The target is peptide deformylase from the Parcubacteria group.

Target sequence: MTIITYPNPILRQKTSDIDVSKFGKSSLRELGKDMIKTMYKARGVGLAAPQIGENIRLAVIAKETSDRYPGEDLNLKQNIILINPYIIAHSVETDTLEEGCLSLPGVLVDVERSVWIKVRADDFRNRPYDFQARGFFARVVQHEVDHLDGVLIIDKKVL

Starting binder, a 64-residue minibinder: MDMTKEEIRQIHKAALRALENGDKEKARELVRKLFEAADNATDIDIAIELYHLAYKHSDGKFPI

The predicted pose of the binder on its target:
């Protein structure tokens, strides 16, 4: 799939929640896999649906976010397809790391993010579940959730 | 034409041997081959498996 770049206005829309039963479980899983392939082909570790031209609350995260970065406590076994993710809790403690974005080629920004988050998302049966994230995985989740809310790293630049 | 499961396994083993031997040039060449095969794969599950191996053996940073 083609990755949409700034300043395309779809990157600024707040996404609509997905009803998995209406969208179709198999169709949503296929879209999630296509997004994962697109993410990897672009050499990224996360991708949100607005970046591929879809105004839906869907994001994907590479399992390698747990393998290669200092401070990771997670050993992710598979890529993550986030359906309707919402950050429902976060740490007061933050860190600041450099981030890029596949929709902002050549742009690098220092971004302050919480070191720990709690996320609510839906499974492929339309059932809610919660999970916790720490370290670089938490940073990537926050980055992708920002995309789903029409927020880009250029909005979060640390001066 | 997609790489077979056996071909994938052989490149994975060769990349592991190159890294164990400190042969960074050979390891980079094998990672490049994995990326090329993944980029050209027609079966999505094969493409994703090849990307996993390429990321695992890469020494590069990947953007969010």
């Amino acid at each position: 799939m083609t990755i949409i770049t700034y300043p395309n206005p779809i990157l600024r829309q707040k996404t609509s929640d997905i009803d998995v039963s209406k969208f179709g479980k198999s169709s949503l899983r296929e879209l999630g896999k296509d997004m994962i392939k697109t993410m990897y082909k672009a050499r990224g570790v996360g991708l949100a649906a607005p970046q591929i031209g879809e105004n839906i609350r869907l994001a994907v995260i590479a399992k390698e976010t747990s393998d290669r970065y200092p401070g990771e406590d997670l050993n992710l076994k598979q890529n993550i397809i986030l359906i309707n993710p919402y950050i429902i809790a976060h740490s007061v403690e933050t860190d600041t790391l450099e981030e890029g974005c596949l929709s902002l080629p050549g742009v690098l920004v220092d971004v302050e993010r919480s070191v720990w988050i709690k996320v609510r998302a839906d499974d492929f049966r339309n059932r809610p579940y919660d999970f916790q994230a720490r370290g670089f995985f938490a940073r990537v989740v926050q980055h992708e959730v920002d995309h789903l809310d029409g927020v880009l790293i250029i909005d979060k630049k640390v001066l | 034409m997609d790489m077979t499961k056996e071909e994938i396994r052989q490149i994975h083993k060769a990349a592991l041997r190159a890294l164990e031997n400190g042969d960074k040039e050979k390891a980079r060449e094998l990672v490049r081959k994995l990326f090329e095969a993944a980029d050209n794969a027609t079966d999505i599950d094969i493409a994703i498996e090849l990307y996993h191996l390429a990321y695992k053996h890469s020494d590069g940073k990947f953007p969010i």

All structures and binding effects described here were computed, not measured.

## P63E in the tail

Owing to P63E, the complex was predicted to weaken. In the binder's C-terminal tail, Pro63 had rested against the target's Arg43 and Gly44 and made a backbone hydrogen bond with its Val45. Glutamate kept that bond, added others to the backbone of target Arg43 and Cys101, and reached Leu102.

Farther away, binder Tyr55 gained a hydrogen bond to the backbone of target Tyr40, but binder His52 lost hold of target Tyr40 and Asn79. That loss, or the cost of placing a charge beside a leucine, may have outweighed the gains. The starting design remained the incumbent, the best design so far.

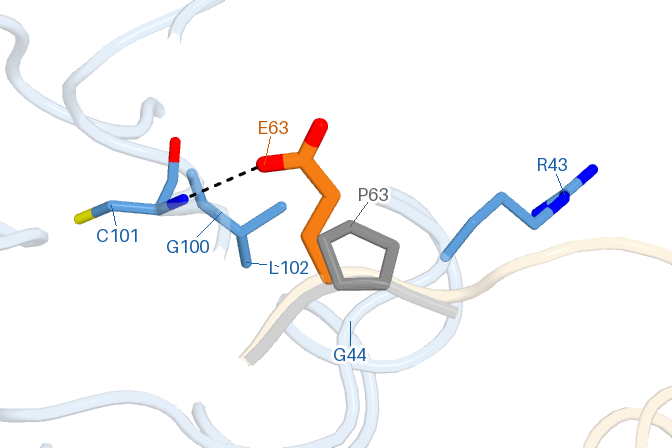
P63E, with the old side chain in gray, the new one in orange, and target Arg43, Gly44, Gly100, Cys101 and Leu102 in blue. The close-ups each come from a single predicted structure, whose polar contacts are dashed; the text goes by what most predictions agree on, which may be fewer bonds.

## A54E in helix 3

The computed verdict on A54E was sharply reduced binding. Binder Ala54 had made no consistent contact with the target, yet the glutamate variant could not be placed reliably, so no specific lost contact explains the result. Perhaps a long, charged side chain did not fit where a methyl group had sat. Alanine stayed.

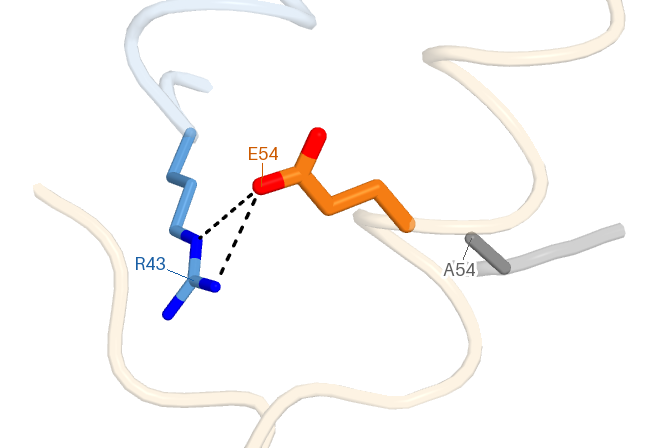
A54E, shown with target Arg43.

## F35K in helix 2

There was reason to expect that F35K would make binding much weaker. Binder Phe35 had lain against target Arg43, and with lysine there the complex had no trustworthy arrangement. An aromatic ring offers arginine a broad surface and can attract its positive charge. Lysine removed the ring and brought a positive charge of its own, a plausible double penalty. The edit was dropped.

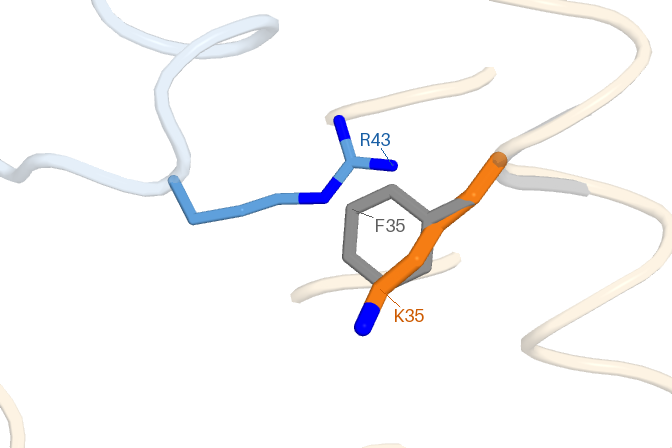
F35K laid onto the incumbent's pose, with target Arg43.

## I44V in helix 3

The I44V mutation spared predicted affinity. Binder Ile44 had touched Lys33, Asp34 and Lys37 on a target helix, while valine, one carbon shorter, reached only Lys33. The extra reach apparently contributed little, as can happen when a hydrophobic side chain meets charged surface residues. With no clear gain, the incumbent kept isoleucine.

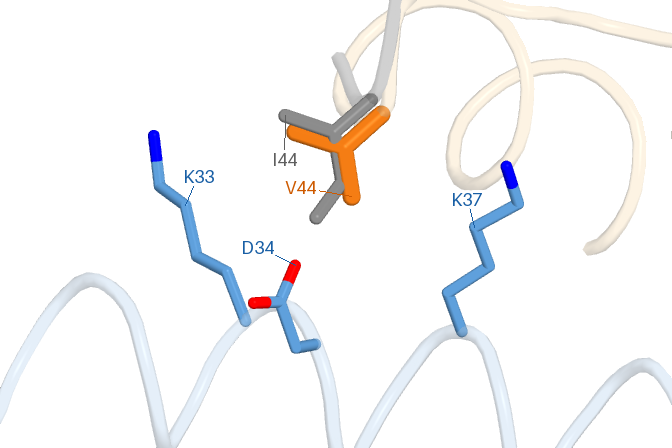
I44V beside target Lys33, Asp34 and Lys37.

## Y51F in helix 3

Owing to Y51F, the modelled complex weakened. The edit removed only a hydroxyl, and the binder's ring still sat against target Tyr40 and Lys41. The changes appeared elsewhere. Binder His52 lost its contacts with target Tyr40 and Asn79, while binder Tyr55 gained a bond to the Tyr40 backbone and binder Pro63 met target Gly100.

His52 had suffered the same losses with P63E, which suggests that polar anchoring in this area mattered. How the hydroxyl supported it was unclear. Tyrosine was retained.

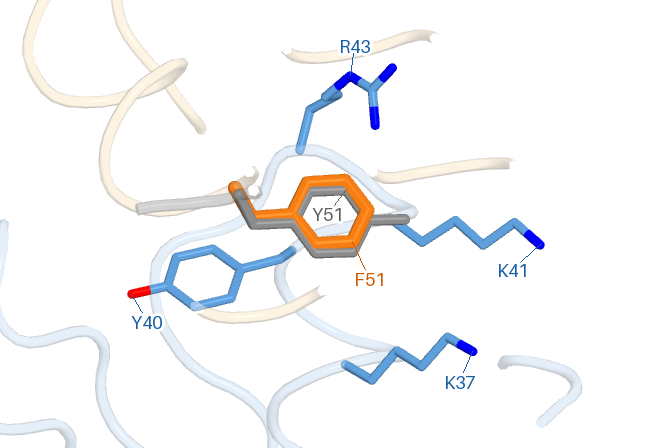
Y51F among target Lys37, Tyr40, Lys41 and Arg43.

## I64S at the C-terminus

For I64S, the predicted verdict was reduced binding. The binder's last residue, Ile64, had nestled among target Val45, Glu99, Phe136, Arg139, Val140 and His143. Serine kept only His143 and added a backbone hydrogen bond with target Leu102, while binder Phe62 and Pro63 picked up target Gly44 and Gly100, respectively.

A small polar side chain probably left this partly hydrophobic pocket underfilled, and the new contacts did not compensate. Isoleucine stayed.

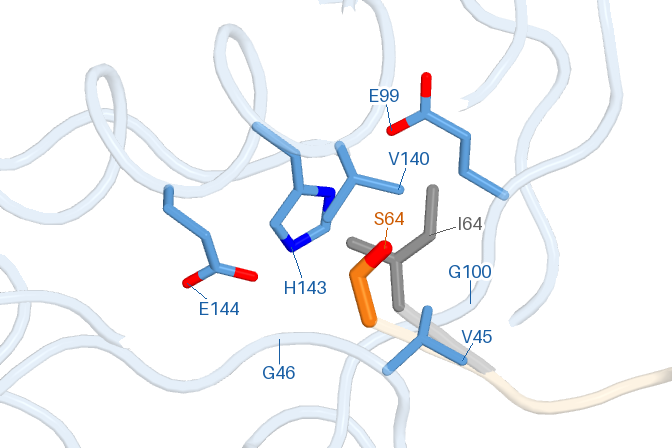
I64S, with nearby target residues including Val45, Glu99, Val140 and His143.

## H52N in helix 3

The calculations gave reason to expect stronger binding from H52N. Binder His52 had hydrogen-bonded to target Tyr40, Glu64 and Asn79 and leaned against Tyr40 and Lys63. Asparagine kept the bonds to Tyr40 and Glu64 and the contact with Lys63, but gave up the rest.

A shorter contact list was therefore no handicap. The compact, neutral amide can both donate and accept hydrogen bonds, and it may have served those partners with better geometry than the ring. This variant became the incumbent.

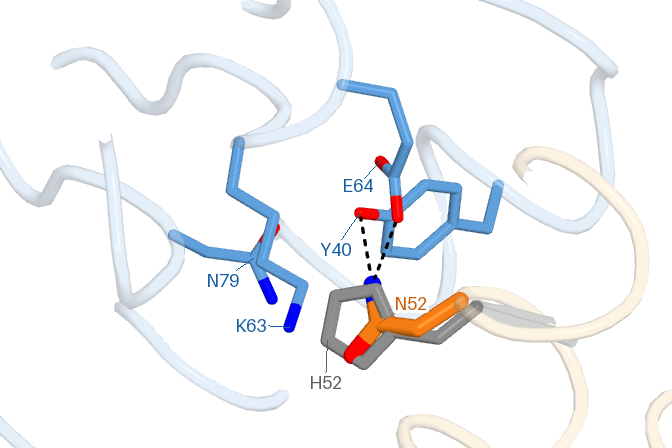
H52N among target Tyr40, Lys63, Glu64 and Asn79.

## N52D in helix 3

The N52D mutation compromised predicted affinity. Aspartate at this binder position formed a salt bridge with target Lys63, kept the hydrogen bond to Tyr40 and recovered the one to Asn79. However, it lost asparagine's bond to target Glu64 and put a negative charge close to that glutamate.

Histidine and asparagine can both donate a hydrogen bond to a carboxylate, whereas charged aspartate cannot. Trading that bond for repulsion likely cost more than the salt bridge returned. Asparagine was kept.

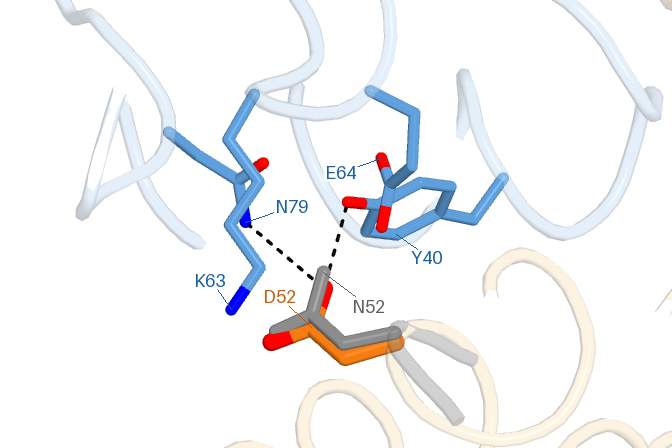
N52D, shown with target Tyr40, Lys63, Glu64 and Asn79.

## Y55D in helix 3

Owing to Y55D, the complex was expected to weaken severely. Binder Tyr55 had spanned target Tyr40, Arg43 and Glu64 and hydrogen-bonded to the backbone of Gly44. The aspartate variant yielded no dependable binding mode.

Aspartate lacks both the ring's surface and the hydroxyl's reach, and it would again have brought negative charge toward target Glu64. Any of these could have contributed, and the edit was discarded.

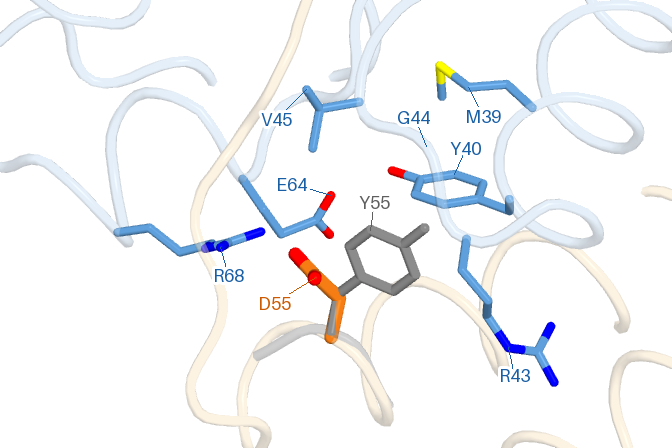
Y55D laid onto the incumbent's pose, with target residues including Tyr40, Arg43, Gly44 and Glu64.

## D39Q in helix 2

The modelled verdict on D39Q was greatly reduced binding. Binder Asp39 had formed a salt bridge with target Arg43, and with glutamine the binder's position became uncertain. Glutamine can hydrogen-bond to arginine, but it is longer than aspartate and uncharged. The charge pair may have held the arginine where binder Phe35, Tyr55 and Phe62 could also meet it. Aspartate remained.

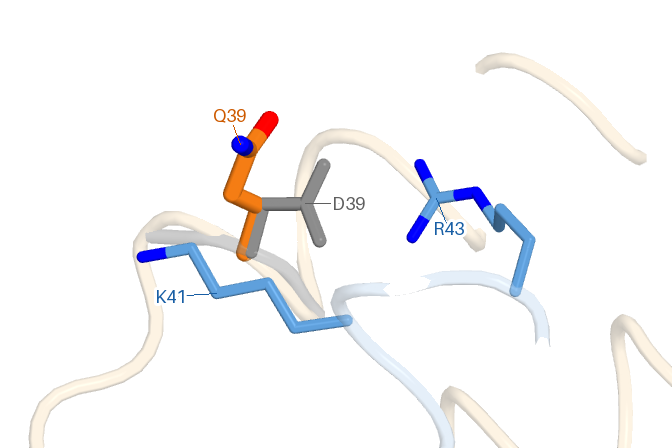
D39Q laid onto the incumbent's pose, with target Lys41 and Arg43.

## F35Y in helix 2

There was reason to predict far weaker binding with F35Y. The binder's new tyrosine still lay against target Arg43, but binder Tyr55 lost both that arginine and its bond to the target's Gly44 backbone. Binder Asn52 settled against target Tyr40 and lost its bond to Glu64.

Being aromatic was thus not enough at position 35. The added hydroxyl may have crowded a tight arrangement and shifted the contacts along helix 3. The incumbent kept phenylalanine.

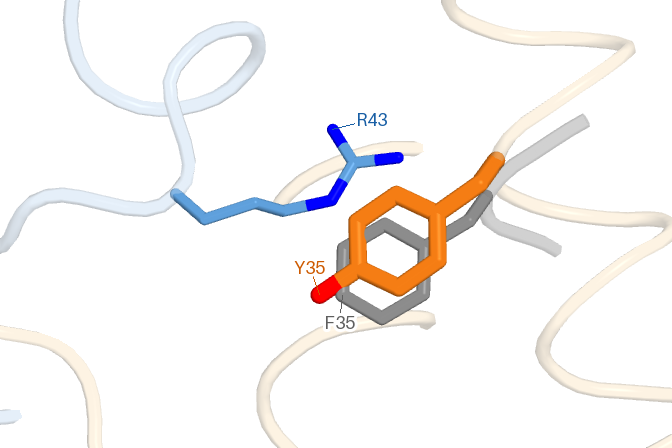
F35Y next to target Arg43.

## D45A in helix 3

The D45A mutation badly compromised computed affinity. Binder Asp45 had made a salt bridge with target Lys33, and alanine had no lasting contact with the target. Trimming neighboring Ile44 had been tolerated, but removing this charge was not, which suggests that the ion pair secured this end of the interface. The edit was not carried forward.

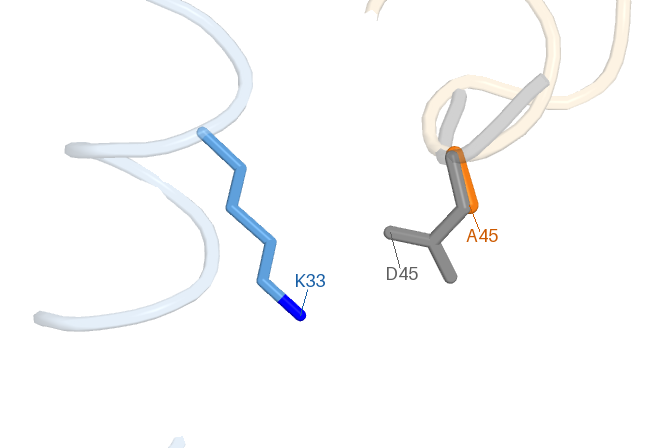
D45A, shown with target Lys33.

## P63I in the tail

Owing to P63I, the predicted complex strengthened. In the incumbent, which now carried H52N, binder Pro63 only grazed target Val45. Isoleucine made backbone hydrogen bonds with target Arg43 and Val45 and settled against Gly100, Cys101 and Leu102.

Unlike proline, isoleucine has a backbone NH to donate. Glutamate had made the same backbone bonds and still fared worse, so the uncharged, hydrophobic side chain probably mattered too, although glutamate had been tried in the His52 background. The new incumbent was H52N+P63I.

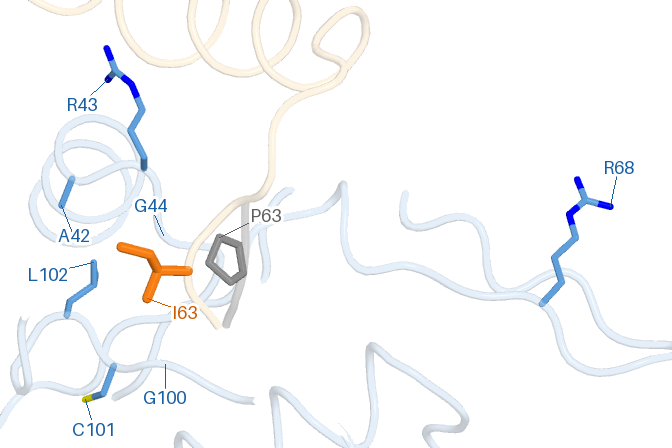
P63I, with target residues including Arg43, Gly44, Gly100, Cys101 and Leu102.

## F35M in helix 2

The verdict on F35M was a large drop in predicted binding. Where the binder's phenylalanine had met target Arg43, methionine merely brushed Lys41, and binder Asp39 switched its salt bridge from Arg43 to Lys41. Binder Ile48 and Tyr51 took over contact with target Lys37 from Ile44, and binder Asn52 lost target Lys63.

The interface seemed to have slipped. With lysine, tyrosine and methionine all faring much worse, position 35 appeared to need phenylalanine's particular flat, nonpolar shape. It stayed.

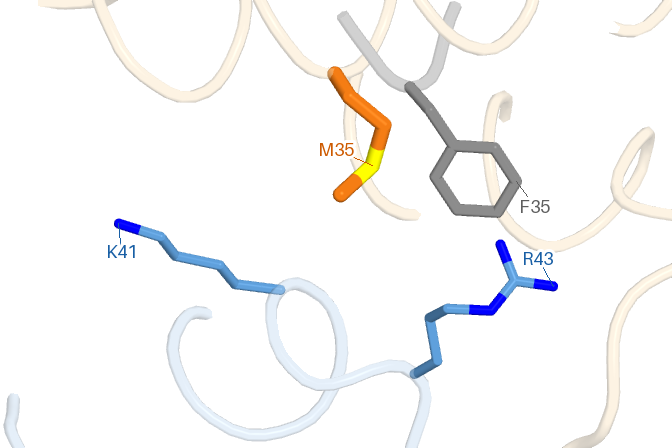
F35M near target Lys41 and Arg43.

## R32Q in helix 2

There was reason to expect that R32Q would make binding neither stronger nor weaker. Neither side chain at binder position 32 engaged the target consistently. Binder Asn52 gained some contact with target Glu64, and binder Tyr55 bonded to the backbone of target Tyr40, without a clear benefit. The positive charge seemed dispensable, but the incumbent was unchanged.

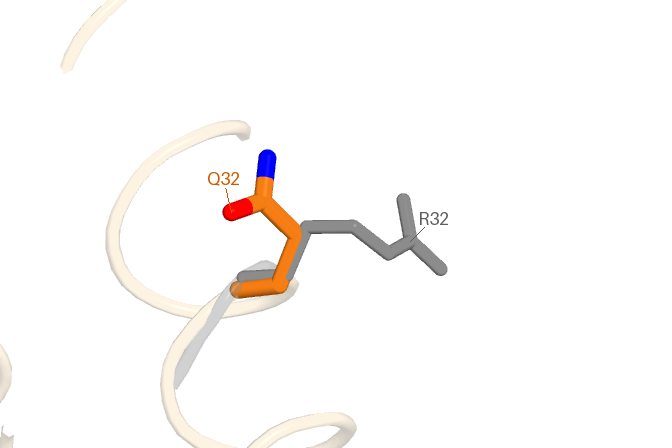
R32Q, with no target residue close enough to draw.

## L34M in helix 2

The L34M mutation boosted predicted affinity. Neither leucine nor methionine at binder position 34 had a stable contact with the target, so the contacts did not explain the gain. Flexible methionine might have adjusted the binder's internal packing next to the sensitive Phe35, but that is conjecture. The incumbent became L34M+H52N+P63I.

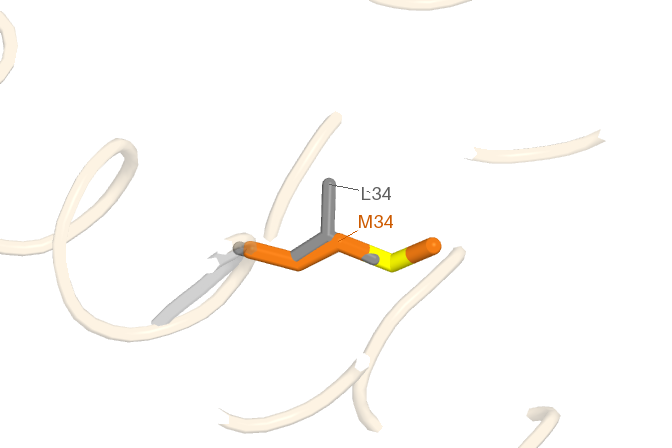
L34M, with no target residue near enough to be shown.

## A15L in helix 1

Owing to A15L, the modelled complex changed little in strength. Binder Ala15 sat away from the target, and leucine found no regular partner there either. The extra bulk was apparently tolerated but offered nothing to the interface, so it was not adopted.

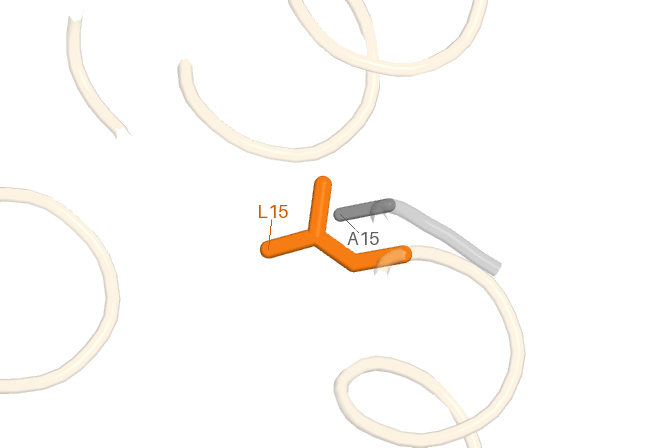
A15L, with no target residue within drawing range.

## What the predictions favor

The best design overall was L34M+H52N+P63I. It had a confidently modelled interface and was predicted to bind far better than the starting design.

Final binder: MDMTKEEIRQIHKAALRALENGDKEKARELVRKMFEAADNATDIDIAIELYNLAYKHSDGKFII

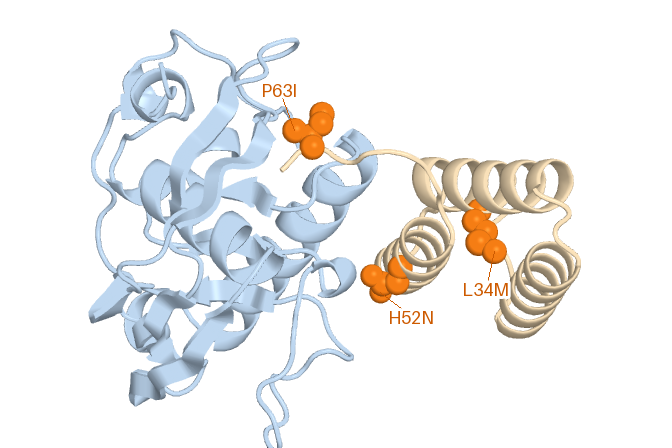
The whole final complex, with the target in pale blue, the binder in pale orange and the side chains that differ from the start as orange spheres.

The predictions favor a binder that surrounds target Arg43, with phenylalanine at 35, aspartate at 39 and tyrosine at 55. Every replacement tried at those positions was heavily penalized, even an added hydroxyl at 35. Along the target's adjoining helix, they favor aspartate at binder position 45 to pair with Lys33, and tyrosine at 51 against Tyr40 and Lys41. At 52, a compact, neutral side chain that hydrogen-bonds to target Tyr40 and Glu64 did best.

In the binder's tail, they favor isoleucine at both 63 and 64. The first pairs its backbone with target Arg43 and Val45 while covering Gly100 to Leu102, and the second fills the pocket by Val45, Phe136 and Val140. Methionine is preferred at binder position 34 for reasons unknown, while 15, 32 and 44 tolerated the edits tried.

The changes to avoid are negative charge at binder positions 52, 54, 55 or 63, loss of the salt bridges to target Lys33 or Arg43, and a small polar residue in place of the terminal isoleucine.